The target is a bacterial thioredoxin-dependent peroxiredoxin.

Target sequence: MALNVGDKAPAFSAKDANGNTVSLAGLSGKKFVIYFYPKDDTPGCTKEACSFRDNWGTYRAQGIEVYGVSRDDAASHQAFASKYELPFSLLVDTDGSLSRAFDVDGGGYAKRVTFIVGPDGTIEQVYTTVNTATHATDILETIGA

Starting minibinder: MPLDITRREYEIMMFILMKMMGFAERNKGSEAGRKLLGHLFKMDDILIIIEHEKKKNPDYYNQ

Predicted complex (target, then binder):
């Protein structure tokens, strides 16, 4: 059921809030964070997103892409990203297909789980316990960046 | 573990949670502030789950 370190990330193709396609195949050769959260614009989900925003320069410098995923629609993601000036993409998972592929579907919402995926598509880390205020920094410390 | 709450109660709890997170974050230099912040993040998840279960009731939006 759960994906583990060393597993291949499931194939996926999803739209970001602006209609651009993001896919596992298109991310080949790139290390990326894909983090799932249950709902746009709650206090905790906001702090998590702002953690990545506040560390964005470091992620860019390390060549690590960041994608947030919830089951909220594109309009919700656009409002959330605009309100908090989020520089990374939010993927639209209204039908839950991305959450189910990563086995983080909570029955109408995405569970708070973060995956680090390497350039070859291998899951390098899984975070099931997330301190949303420090999450982006905690990841960077774990990977030696 | 869903609790029975109304839509208005959910909104009030989220507002209070937002304020408490602000306080805890301003005090995160202390161990007590960091621990409080961690508990408040778990409360965020719990409230989202509870609201999701309650939204299945069509009368939820009239509360």

All structures and outcomes here are computed predictions, untested by experiment.

What happens with isoleucine in place of the binder's Pro2 and valine in place of its Leu17?

Prediction: The candidate ranks lower. Position 2 lies in a loop and position 17 in helix 1, but neither design docks reliably, so contacts cannot explain the difference. The starting sequence remains the template, the best design so far, on which each candidate is built.

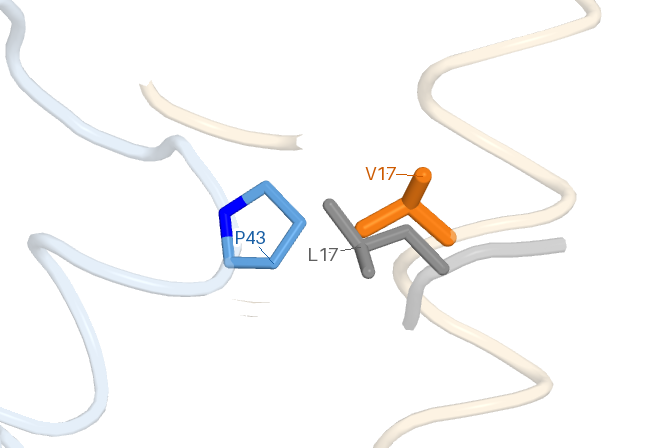
Valine in place of Leu17 near target Pro43, with the old side chain gray, the new one orange and target residues blue. In every panel, a dashed line is a polar contact in that particular model; some don't hold up in repeat predictions, and the text doesn't count them.

How about alanine in place of Phe41 and aspartate in place of Glu51, both in helix 2?

Prediction: A large predicted gain, and both substitutions enter the template. The binder now docks convincingly, with Ala41 against target Arg112, while Asp51 makes no lasting contact. Removing the bulky ring may let the helix approach the target, although neither substitution is tested alone.

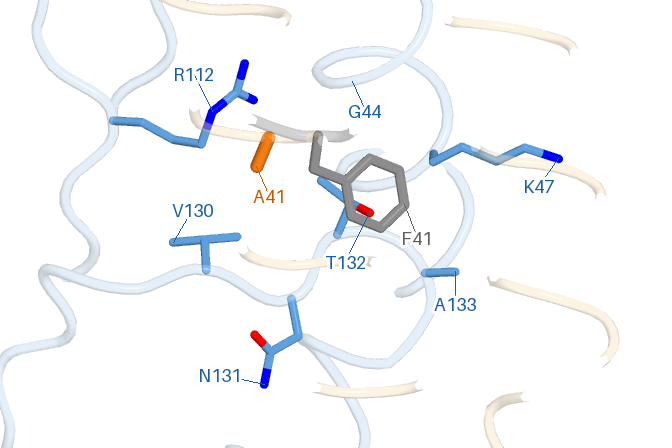
Alanine in place of Phe41, with target residues including Arg112, Asn131 and Thr132.

What follows from aspartate in place of Gly22 and glutamate in place of Asp44?

Prediction: This candidate ranks higher and becomes the template. In helix 1, Asp22 forms a salt bridge with target Lys47, where glycine had no stable contact. In helix 2, Glu44 keeps the aspartate's links to the target: hydrogen bonds to Thr42 and the backbone of Gly44 and Cys45, and a salt bridge with Arg112. Its longer chain also reaches target Pro43. Either addition could outweigh the packing lost at binder Leu17 and Glu25.

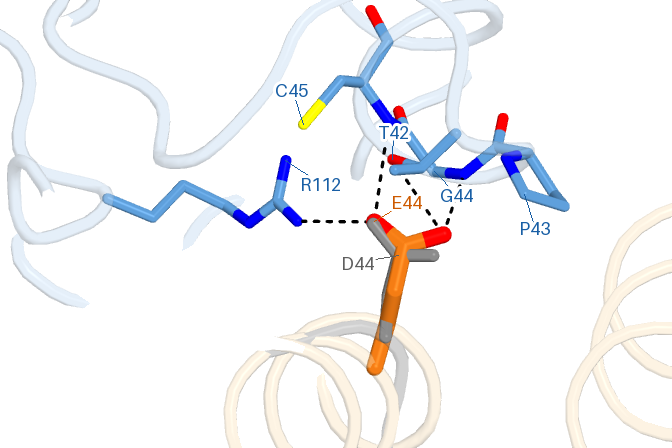
Glutamate in place of Asp44, with target Thr42, Pro43, Gly44, Cys45 and Arg112.

Where does glutamate in place of Lys19, with tyrosine in place of Ala41, leave the design?

Prediction: It ranks far lower and no longer docks reliably. Lys19, in helix 1, has no regular partner on the target, whereas Ala41 sits against target Arg112. Crowding by the tyrosine ring is plausible, but the charge reversal may also matter.

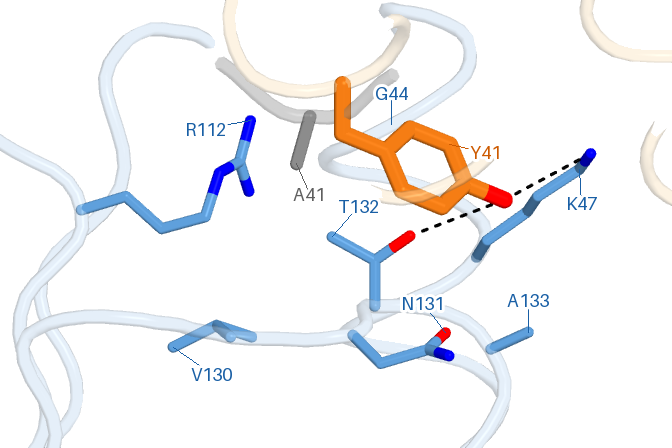
Tyrosine in place of Ala41, with target residues including Lys47, Arg112 and Thr132.

What of lysine in place of Met18, in helix 1, and leucine in place of Tyr61, in helix 3?

Prediction: The pair brings a predicted gain and is carried forward. Lys18 rests on target Pro43 as methionine did, presumably through its hydrocarbon stem, and neither residue at position 61 holds a target contact. The contacts leave this gain unexplained.

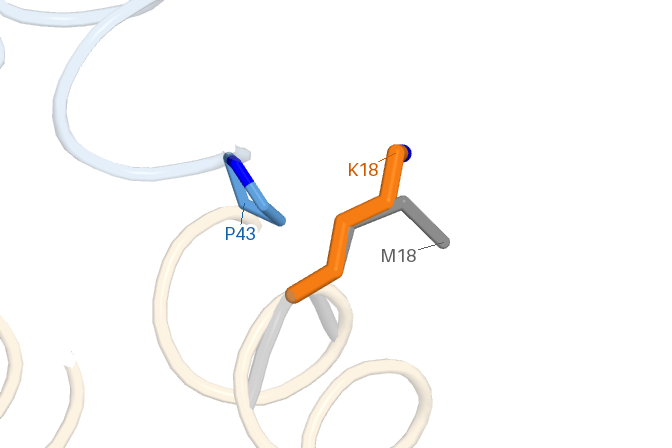
Lysine in place of Met18, beside target Pro43.

How does the binder fare with aspartate in place of Glu25, methionine in place of Ile49 and threonine in place of Ile50?

Prediction: It ranks higher, and all three join the template. Asp25, in helix 1, retains the salt bridge to target Lys47 and the contact with Ala133, and now also packs against that lysine. In helix 2, Met49 meets target Tyr109 as isoleucine did, while position 50 stays uninvolved. Elsewhere, binder Arg34 gains contact with target Asn131, and binder His52 with target Tyr109 and the Gly107 backbone. This suggests a closer overall fit that cannot be assigned to one substitution.

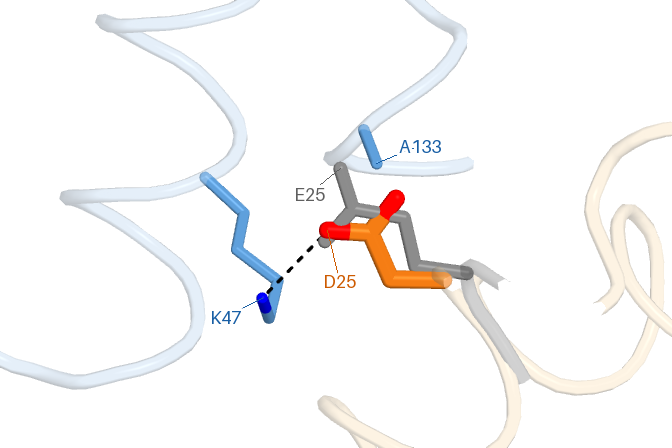
Aspartate in place of Glu25, with target Lys47 and Ala133.

What if helix 2 carries asparagine in place of Glu44 and tyrosine in place of Asp45?

Prediction: A large predicted loss, with no dependable placement on the target. In the template, both acids form salt bridges with target Arg112, and Glu44 also hydrogen-bonds to the backbone near the start of a target helix, a setting that generally suits negative charge. Two neutral replacements probably dismantle this network.

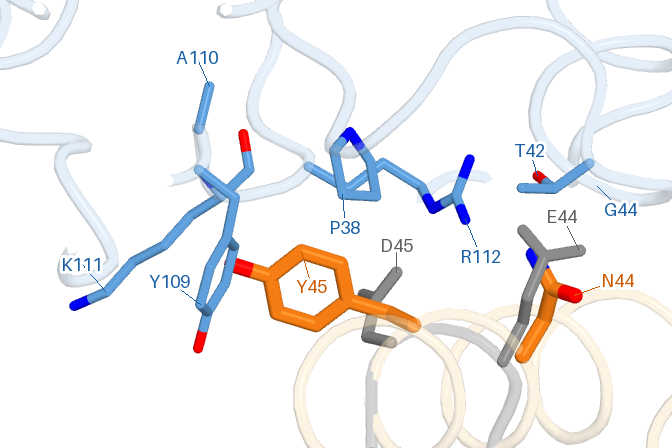
Asparagine in place of Glu44 and tyrosine in place of Asp45, overlaid on the template's pose near target Thr42, Gly44 and Arg112.

What comes of isoleucine in place of Met14, glycine in place of Asp22 and phenylalanine in place of Leu37?

Prediction: The candidate ranks far lower, and its docking is uncertain. In the template, Met14 and Asp22 of helix 1 engage target Pro43 and Lys47 respectively, while Leu37 of helix 2 lies against target Asn131 and Ala133. An earlier template docks with Gly22, so the missing salt bridge is probably not the whole explanation.

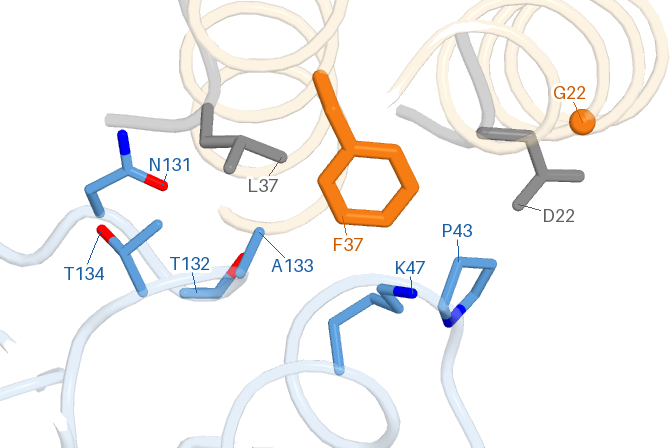
Phenylalanine in place of Leu37 and glycine in place of Asp22, with target residues including Lys47, Asn131 and Ala133.

What is the effect of glutamate in place of Lys42 and tryptophan in place of Tyr60?

Prediction: The ranking is essentially unchanged, so the template stays. Lys42, in helix 2, hydrogen-bonds to the backbone of target Thr128 and leans on Thr129, which Glu42 only grazes. Position 60, in helix 3, has no lasting contact either way. The lysine's hydrogen bond may be dispensable, or offset by shifts in helix 1 packing.

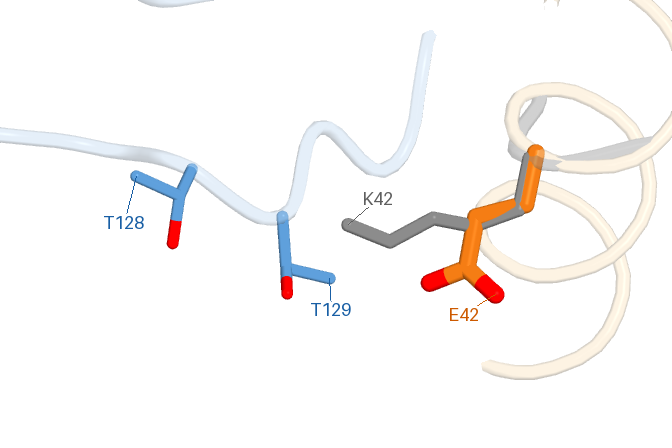
Glutamate in place of Lys42, with target Thr128 and Thr129.

And phenylalanine in place of His52, together with aspartate in place of Glu53?

Prediction: These helix 2 substitutions give a predicted loss. His52 hydrogen-bonds to the backbone of target Gly107 and lies against Gly108 and Tyr109 in the same loop, while Glu53 merely brushes Gly107. Neither replacement holds a contact. Phenylalanine lacks histidine's ring nitrogens, which may cost the binder its hold on this loop.

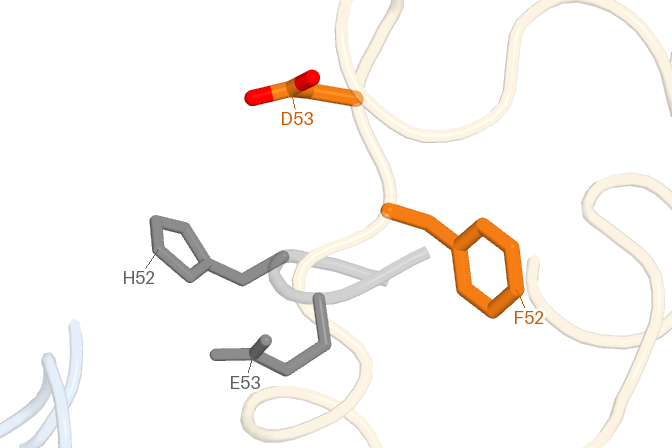
Phenylalanine in place of His52 and aspartate in place of Glu53, with the template overlaid on the candidate's pose.

How do tryptophan in place of Asp25 and tyrosine in place of Lys42 compare with the template?

Prediction: Together they rank far lower. Trp25 still touches target Ala133 but gives up Lys47, and Tyr42 loses hold of target Thr128 and Thr129. Since Lys42 can be replaced with little effect in another candidate, the lost salt bridge is the likelier cause, though added bulk could contribute.

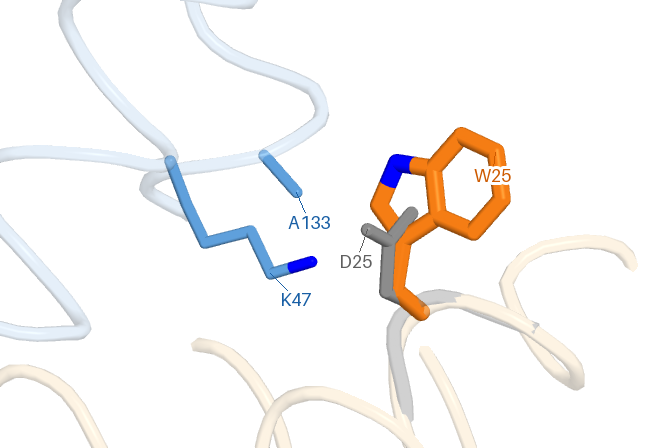
Tryptophan in place of Asp25, with target Lys47 and Ala133.

What about isoleucine in place of Asp22 and glutamate in place of Arg34?

Prediction: The result is a predicted loss. Isoleucine cannot form the salt bridge to target Lys47. In helix 2, Arg34 lies along target Asn131 and Thr134, which the shorter glutamate scarcely reaches. Either change could account for the drop.

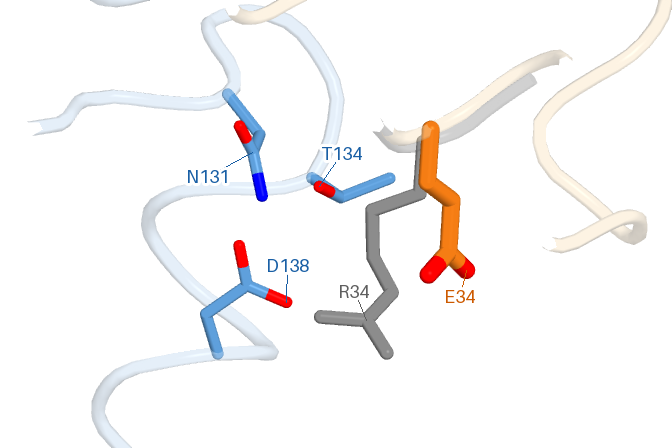
Glutamate in place of Arg34, with target Asn131, Thr134 and Asp138.

Where does a candidate with arginine in place of Lys28 and tyrosine in place of Ala41 rank?

Prediction: Far lower than the template. Arg28, in a loop, preserves the contact with target Thr134. Tyr41 trades target Arg112 for Asn131 and Thr132, even hydrogen-bonding to the latter's backbone, but binder Met21, Asp25 and Arg34 each lose some packing. The ring seems to make its new contacts at the expense of the surrounding fit.

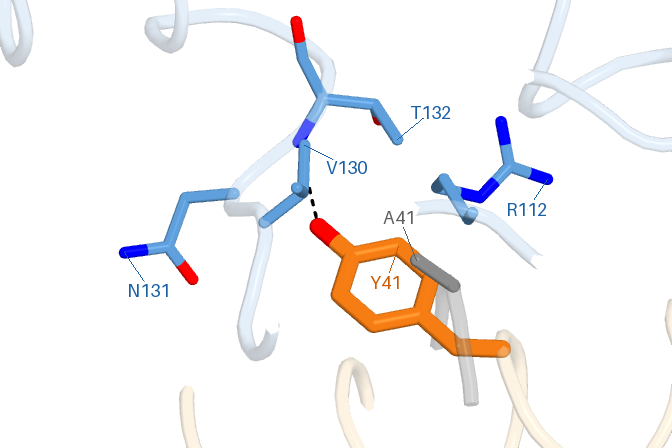
Tyrosine in place of Ala41, with target Arg112, Val130, Asn131 and Thr132.

What if tyrosine in place of Ala41 comes with aspartate in place of Lys18?

Prediction: The predicted loss is again large. Asp18 keeps the contact with target Pro43 and Tyr41 meets target Thr132, but binder Asp25 loses its salt bridge to target Lys47. All three Tyr41 candidates fall sharply with different accompanying substitutions, which points to limited room at position 41.

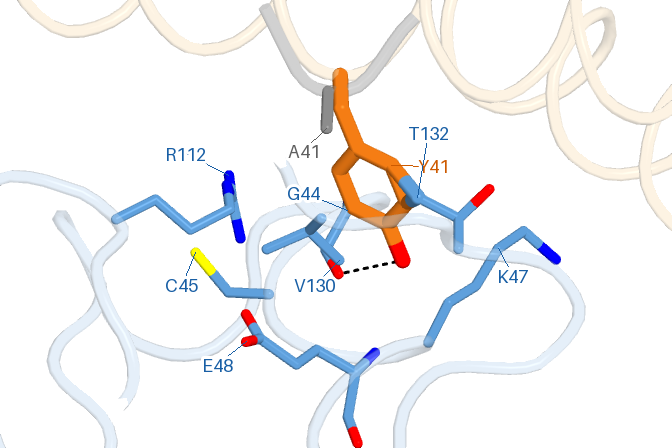
Tyrosine in place of Ala41, with target residues including Cys45, Lys47, Arg112 and Thr132.

What results from glycine in place of Asp25 and serine in place of Ile48?

Prediction: This candidate ranks far lower and finds no reliable binding position. Glycine removes an acid that pairs with target Lys47 and may loosen helix 1. Ile48, in helix 2, covers target Pro38, Lys39 and Thr42, a patch that a small polar serine is unlikely to fill.

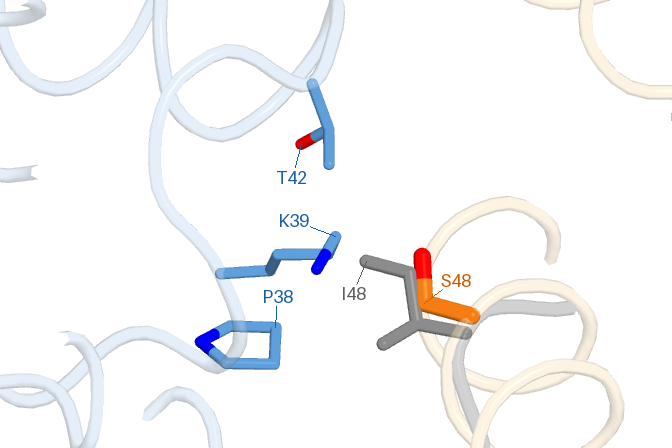
Serine in place of Ile48, overlaid on the template's pose near target Pro38, Lys39 and Thr42.

How does the design respond to arginine in place of Met21 and glutamate in place of Asp22, both in helix 1?

Prediction: It suffers a large predicted loss. Met21 spans target Pro43, Gly44 and Lys47, whereas Arg21 keeps only Pro43. Glu22 makes no salt bridge despite its charge, and binder Lys18 and Asp25 lose packing. A positive charge close to target Lys47 may unsettle this stretch, or the longer acid may fit poorly.

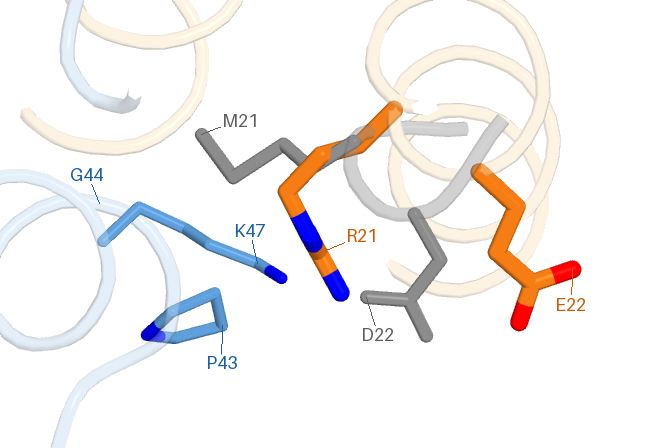
Arginine in place of Met21 and glutamate in place of Asp22, with target Pro43, Gly44 and Lys47.

The best design overall is the sixth candidate, which ranks far higher than the start and has a confidently predicted interface. Its accumulated substitutions give it Lys18, Asp22, Asp25, Ala41, Glu44, Met49, Thr50, Asp51 and Leu61.

Final sequence: MPLDITRREYEIMMFILKKMMDFADRNKGSEAGRKLLGHLAKMEDILIMTDHEKKKNPDYLNQ

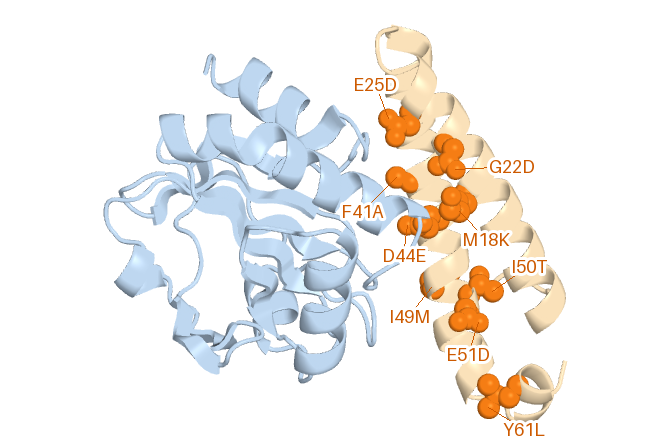
The final complex, with the target pale blue, the binder pale orange and side chains that differ from the start as orange spheres.

What, then, does this target want from a binder? The predictions favor two pairs of acids: Asp22 and Asp25 facing target Lys47, and Glu44 and Asp45 facing target Arg112, with Glu44 also reaching the target backbone at Gly44 and Cys45. They also favor a small side chain, alanine, at binder position 41.

Around these, the modelled interface uses nonpolar packing: Met14, Met21 and probably the stem of Lys18 on target Pro43, Leu37 on target Asn131 and Ala133, Ile48 on the patch around target Pro38, and Met49 on target Tyr109. A hydrogen-bonding His52 and a long Arg34 appear to secure the edges, while binder position 42 seems more forgiving.

Because the substitutions come in groups, each preference is an inference. Taken together, the predictions argue against an aromatic ring at binder position 41, neutral replacements for the four acids, a positive charge at 21, a small polar residue at 48 and a ring that cannot hydrogen-bond at 52.